# Tuning a minibinder against a DUF2023 protein

The target is a DUF2023 domain-containing protein from Hyphomicrobiales, possibly just one domain of it, and the binder has 94 residues. All structures and binding effects here are inferred by computation, not observed.

Target sequence: MDVPEDVSLAQEAGWPPSPAVAVAEGCAAPVMRLFQHHVYEYGRGVRALFLMTLCRAELPLVLARLGRHGIDHFVQEVSPVKVNLFFGRPAFVAVARAVVTRPLNTLTAEEDFMLGTLLGYDKEQQCRRYLGRSGRGQPEEVALAAE

Starting design: GKRRKIVVDIVVVLESEEEPLYLVFADVSEVEEEDGEVKEEVLGANIYKVKDFDEEALRAYVESVVEWLRKRFPLDIIVYVYTKEGVEELVYPN

Here is the predicted structure of the unmutated complex.
């Protein structure tokens, strides 16, 4: 037995029709679903700082949603077509803004560790990454040298 | 009390003045609020490249989106329209 009314509505294509004069279109649903998951974690207090690397074309919709939710943020240009979007609690965003003054791969070991910790990345992994980048990563060698 | 609604964000950005060419971003979410807890689910989101997207075209687009949503959801619809001039909130009660 068919469910005619539901089936009829389901046969209308996707989400609402494009503007009548559209010359191209692209799906933004995956980016917005990821973004909404971050907003959910933000509201639940699970994490306080988030980083999304976006195509520049995706930025306006995410910024509109951040504005509507009242969430602090800043954007770092990566290239003409890619940006890093940082958002979260005011204090976390303020520190991230102060740290993120250069391309992320050029940050000092200390800056990188601060940022990774604020982003809620795996702490053991962040510690190992810090030790490798700073050159301080060999406790047994340090202990031997002190003899 | 449970409250459910549809929220639409429509963002209009001028990409090139010469043609003129606009980027129009639209997302639709279902929002449920219960006892201070908010659940939001993205139903769809698209980016459109559009020529000559003036105020009349924008209003026609909003109307078409709302009409399409009313066929699917017996819920209040709130549309936020973002342009260079600011944000406008449009409320369409069920």

The binder's third strand pairs with the target's strand, backbone to backbone. On one side, the binder's helix lies against the target's proline-rich loop. On the other, its sheet covers a target helix, with binder D9, D27 and E40 facing arginines.

Each mutant is built on the running best, initially this design. Edited positions always belong to the binder.

## The sheet and the proline-rich loop

For binding to the target, is Y to L at position 82 an upgrade or a downgrade?

Prediction: a large downgrade. Leucine, on the fourth strand, touches target A64 just as tyrosine does. Farther off, binder V42 loses its backbone hydrogen bond to target R33, hinting at a shifted fit, but the local contact doesn't explain the drop.

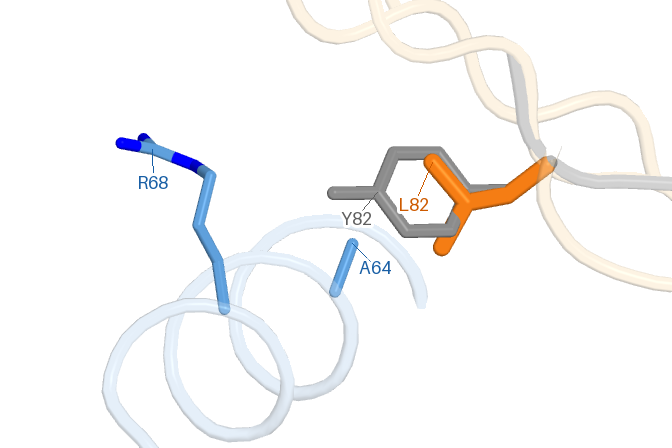
Y to L at position 82 beside target A64 and R68, with the old side chain gray, the new one orange and target residues blue. These views use one predicted model apiece and draw its polar contacts as dashes; the text counts only contacts that most of the models share.

Is E to N at position 40, with Y to W at position 48, affinity-enhancing, affinity-reducing or neutral?

Prediction: strongly affinity-reducing. Both sit on the third strand. Tryptophan covers more of the target's loop, but neutral asparagine trades glutamate's salt bridges with target R65 and R68 for hydrogen bonds to Q36 and R65. Lost charge pairing is a plausible cause, though either edit could be responsible.

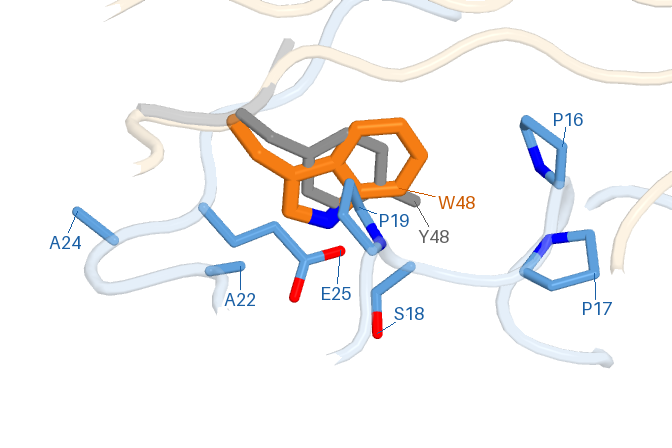
Y to W at position 48, with target P16 through P19, A22, A24 and E25.

Would Y to F at position 61 bind less well than the running best?

Prediction: no, about as well. Either ring on the binder's helix rests against target S18 and P19, so the hydroxyl seems dispensable. Tyrosine stays.

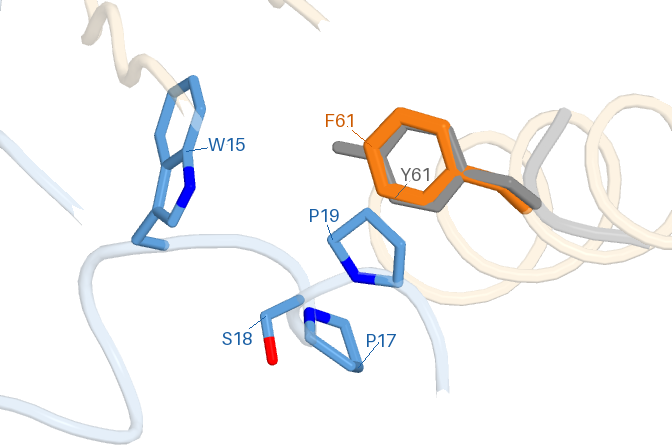
Y to F at position 61, near target W15, P17, S18 and P19.

Is E to R at position 37, with S to I at position 64, an upgrade or a downgrade?

Prediction: neither, a sideways move. The charge reversal on the third strand removes a salt bridge with target R44, while isoleucine on the helix settles against target P17, which serine only grazes. The effects may cancel or both be small. Neither edit is kept.

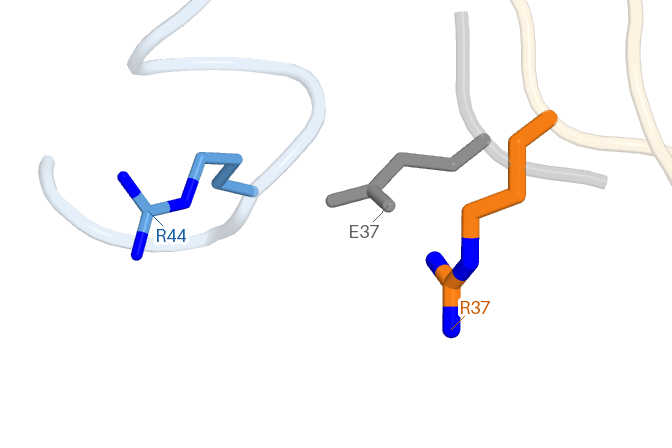
E to R at position 37, with target R44.

## The second and third strands

How would you classify A to Q at position 26 with E to K at position 40: enhancing, reducing or neutral?

Prediction: strongly affinity-reducing. The modelled complex has no reliable arrangement, so new contacts are unknown. Lysine would put positive charge where glutamate pairs with target R65 and R68, inviting repulsion. Glutamine, replacing a second-strand alanine that skims target L61, could also contribute.

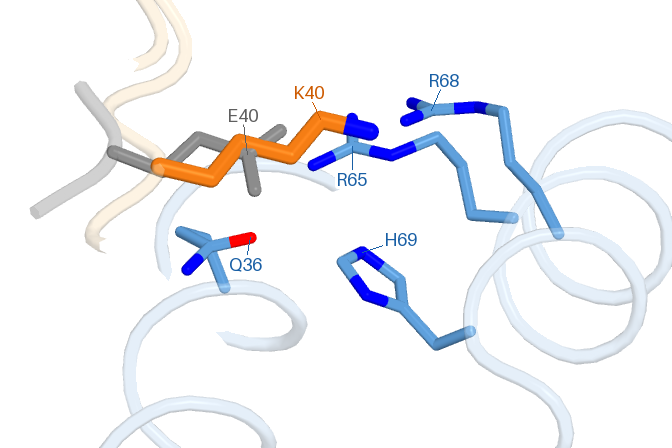
E to K at position 40, laid onto the earlier design's pose, with target Q36, R65, R68 and H69.

Would Y to V at position 48, with K to R at position 49, bind less well than the running best?

Prediction: no, it would bind better, and both edits enter the running best. Valine keeps target P19 and E25 but gives up S18 and A22. Arginine preserves lysine's backbone pairing with target V23 and A24. Nearby, binder N46 gains a hydrogen bond to the backbone of target P16, which may help, but neither edit can claim the credit alone.

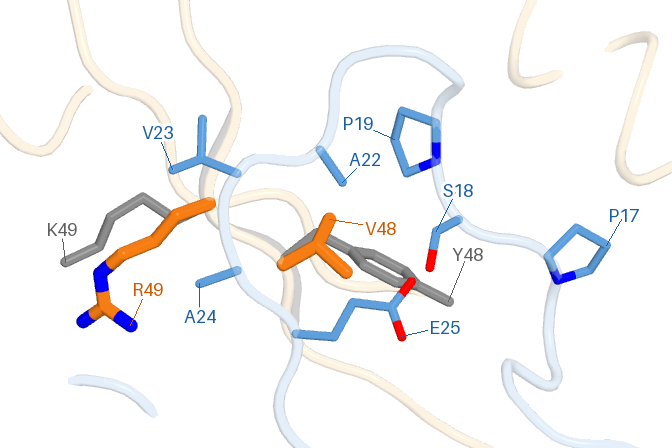
Y to V at position 48 and K to R at position 49, with target P17 through P19 and A22 through E25.

Is F to W at position 25, with A to S at position 26, an upgrade or a downgrade?

Prediction: a large downgrade. Tryptophan keeps target L61 and reaches A28, but leaves A57 and P60. Serine gives up alanine's contact with target P16. The larger ring may fit poorly, and a hydroxyl may suit the nonpolar loop surface less well.

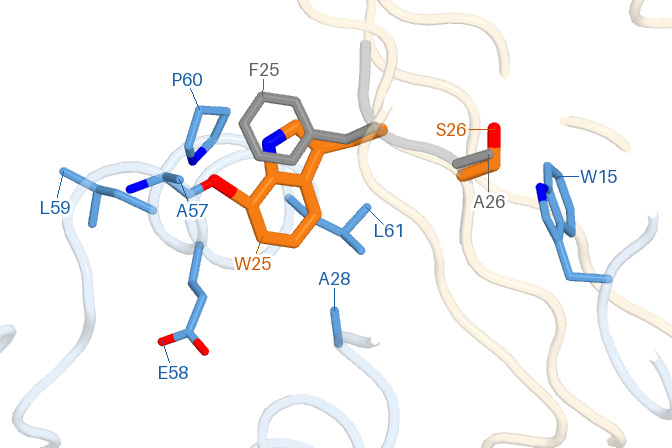
F to W at position 25 and A to S at position 26, with target W15, A28 and A57 through L61.

## Around the arginines and target W15

Does E to D at position 40, with Y to E at position 82, enhance affinity, reduce it or leave it alone?

Prediction: strongly affinity-reducing. Aspartate keeps the charge but loses the salt bridges with target R65 and R68, perhaps because it is too short. Glutamate also largely gives up tyrosine's contact with target A64, so the blame can't be assigned.

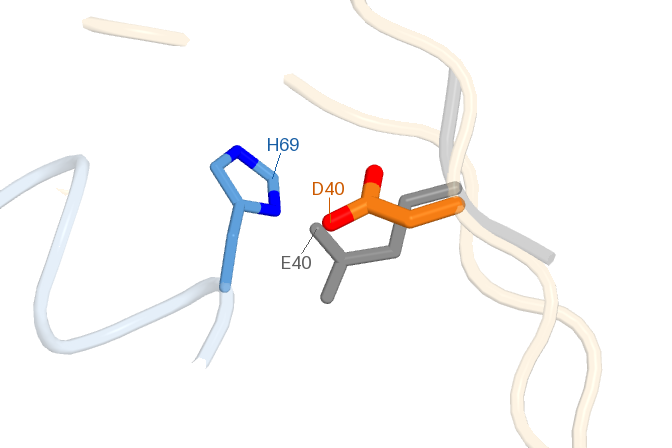
E to D at position 40 near target H69, with the old binder laid onto the new pose.

Would L to Y at position 43, with R to L at position 72, bind less well than the running best?

Prediction: yes, less well. On the third strand, tyrosine leaves target L9 for V7 and W15. On the helix, leucine also touches target W15, but sacrifices arginine's salt bridge with target E12. The new packing apparently fails to repay the losses.

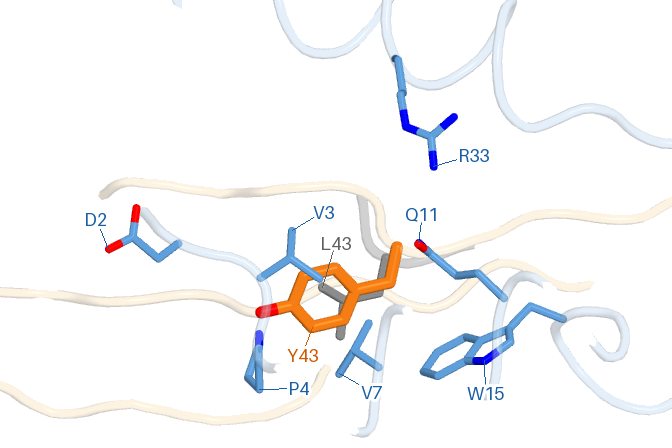
L to Y at position 43, with target D2, V3, P4, V7, Q11, W15 and R33.

Is A to L at position 26, with Y to N at position 82, an upgrade or a downgrade?

Prediction: an upgrade, and both edits carry forward. Leucine spans target W15 and P16, where alanine reaches only P16, while asparagine hardly meets target A64. Nonpolar packing against those rings is a plausible benefit, though the edits aren't separated. Evidently position 82 can do without tyrosine in this setting.

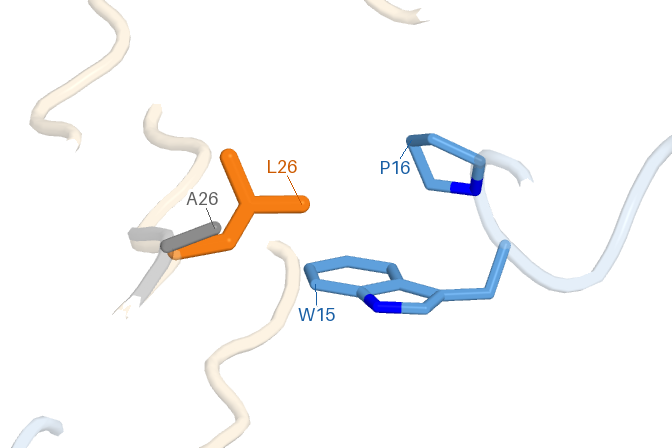
A to L at position 26, with target W15 and P16.

Is D to Q at position 9, with D to M at position 27, enhancing, reducing or neutral?

Prediction: strongly affinity-reducing. On the first and second strands, both new side chains lie against target L61 and R65, and methionine adds M32. But the aspartates' salt bridges with the target's arginines vanish, suggesting that packing cannot replace charge here.

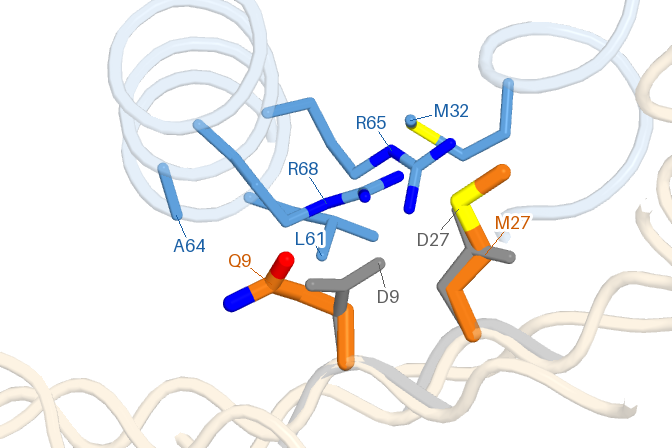
D to Q at position 9 and D to M at position 27, with target M32, L61, A64, R65 and R68.

Would D to W at position 9, with N to H at position 46, bind less well than the running best?

Prediction: yes, much less well. Tryptophan lies across target A64, R65 and R68 without aspartate's salt bridges. Histidine, on the third strand, keeps asparagine's contacts with target W15 and E25 and adds to them. The missing charge is the likelier culprit, though it isn't isolated.

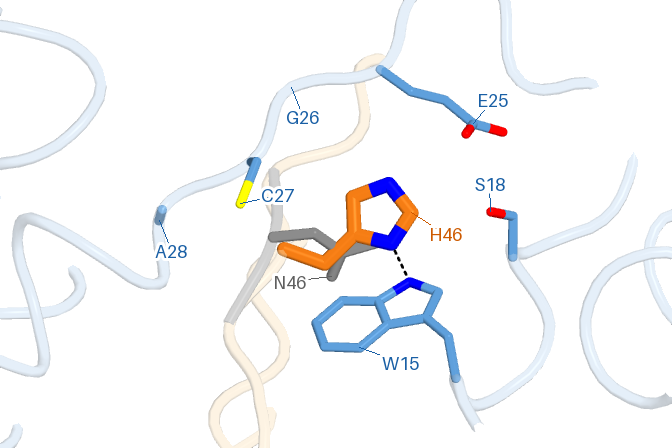
N to H at position 46, with target W15, S18 and E25 through A28.

## Along the paired strand

Is V to Y at position 48 an upgrade or a downgrade?

Prediction: an upgrade, and it joins the running best. Tyrosine keeps valine's current contacts with target P19, A22 and E25, adds S18 and hydrogen-bonds to W15. A ring with a polar tip seems to suit this spot. This restores the starting residue, so valine's earlier success may have depended on its partner edit or its surroundings.

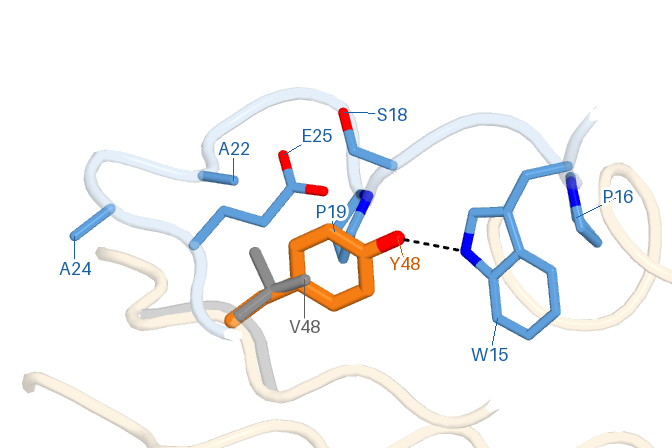
V to Y at position 48, with target W15, P16, S18, P19, A22, A24 and E25.

Is A to G at position 45 affinity-enhancing, affinity-reducing or neutral?

Prediction: strongly affinity-reducing. Without the methyl group, packing against target A28 and M32 disappears, as does the backbone bond to A29. Binder V42 and L43 also lose their hydrogen bonds to target R33. Glycine's flexibility may loosen this whole stretch.

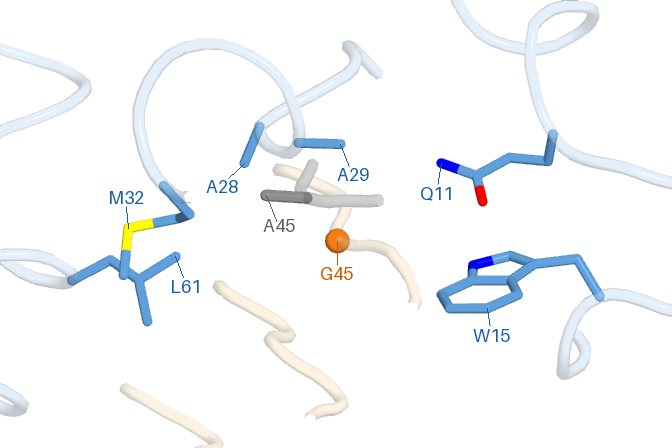
A to G at position 45, with target Q11, W15, A28, A29, M32 and L61.

## The edges of the interface

Would D to E at position 35 bind less well than the running best?

Prediction: no, about as well. Neither acid makes lasting contact with the target from this loop. Aspartate stays.

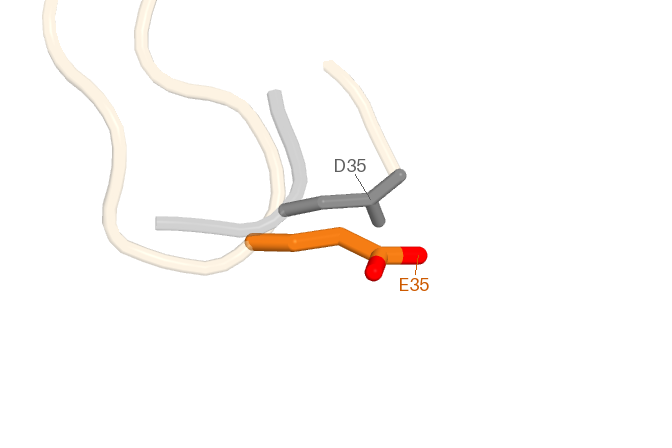
D to E at position 35, with no target residue close enough to draw.

Is Y to N at position 80 an upgrade or a downgrade?

Prediction: a large downgrade. Tyrosine on the fourth strand lies against target R68, which asparagine scarcely reaches. Aromatic rings pair well with arginine, and this one may steady it for the binder's acids.

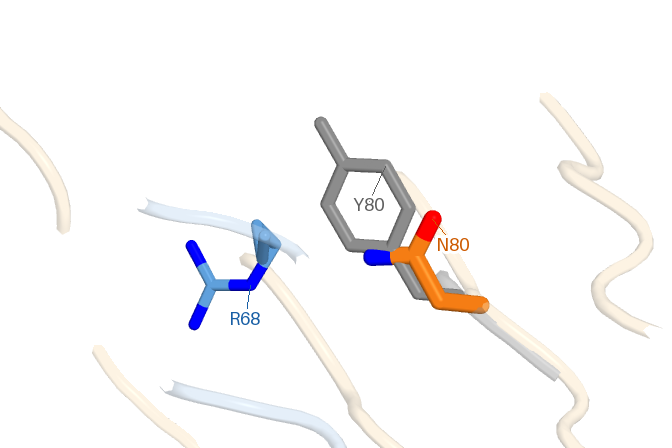
Y to N at position 80, with target R68.

Is K to R at position 5 enhancing, reducing or neutral?

Prediction: neutral. The first strand keeps its charge, and neither side chain steadily engages the target. Lysine stays.

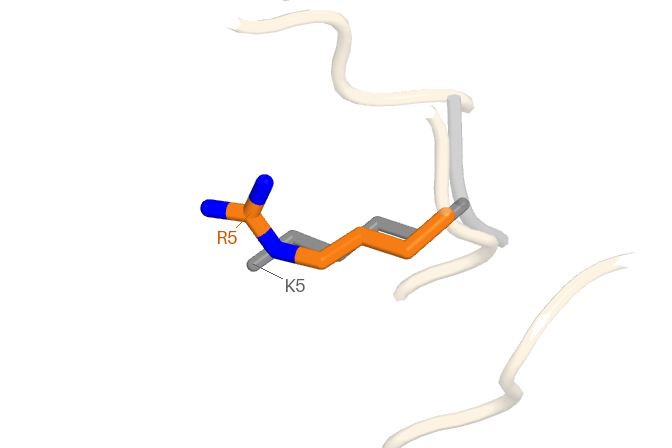
K to R at position 5, with no target residue in range.

Would V to Y at position 7, with L to M at position 43, bind less well than the running best?

Prediction: yes, much less well. Tyrosine on the first strand meets target R68 more fully than valine, but binder positions 42 and 43 both lose their backbone bonds to target R33. Methionine could use that same backbone, so the loss suggests a shifted strand, which either edit might cause.

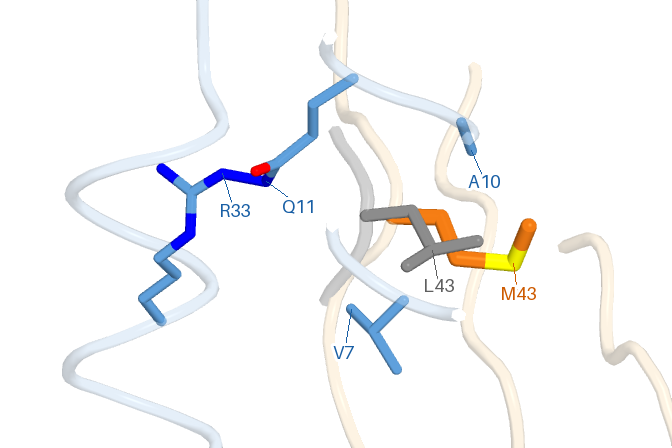
L to M at position 43, with target V7, A10, Q11 and R33.

## What this target wants

The best design overall is the mutant that restores Y48. It differs from the start by A to L at position 26, K to R at position 49 and Y to N at position 82. Its interface is confidently modelled, and its predicted binding is far better than the starting design's.

Final design: GKRRKIVVDIVVVLESEEEPLYLVFLDVSEVEEEDGEVKEEVLGANIYRVKDFDEEALRAYVESVVEWLRKRFPLDIIVYVNTKEGVEELVYPN

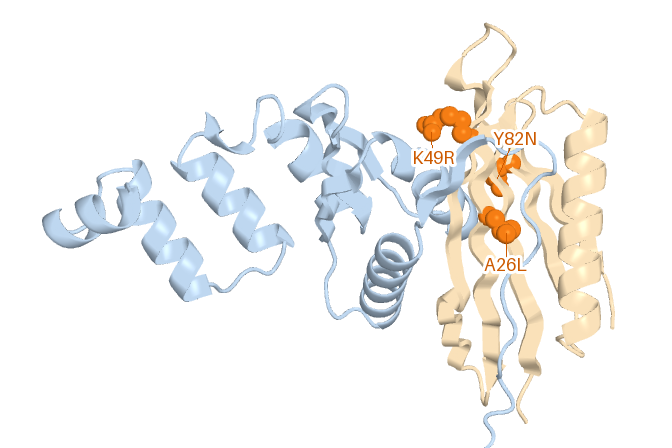
The final complex, target pale blue and binder pale orange, with side chains that differ from the start as orange spheres.

The predictions favor an intact third strand, with binder positions 45, 47 and 49 pairing with the target's backbone and positions 42 and 43 bonding to target R33. Alanine at position 45 is much preferred to glycine.

Facing target R65 and R68, they favor binder D9, D27 and the longer acid E40, with the ring of Y80 alongside. Avoid removing, shortening or reversing those acids, though the evidence all comes from paired edits.

At the proline-rich loop, they favor tyrosine at binder position 48 and, less certainly, leucine at 26, while either Y or F serves at 61. Binder F25 covers the nonpolar patch at target A57, P60 and L61. Positions 5 and 35 tolerate conservative swaps, but position 82 gives mixed results that its contacts don't explain. Throughout, be wary of gaining bulk at the cost of the arginine salt bridges or the strand's backbone bonds.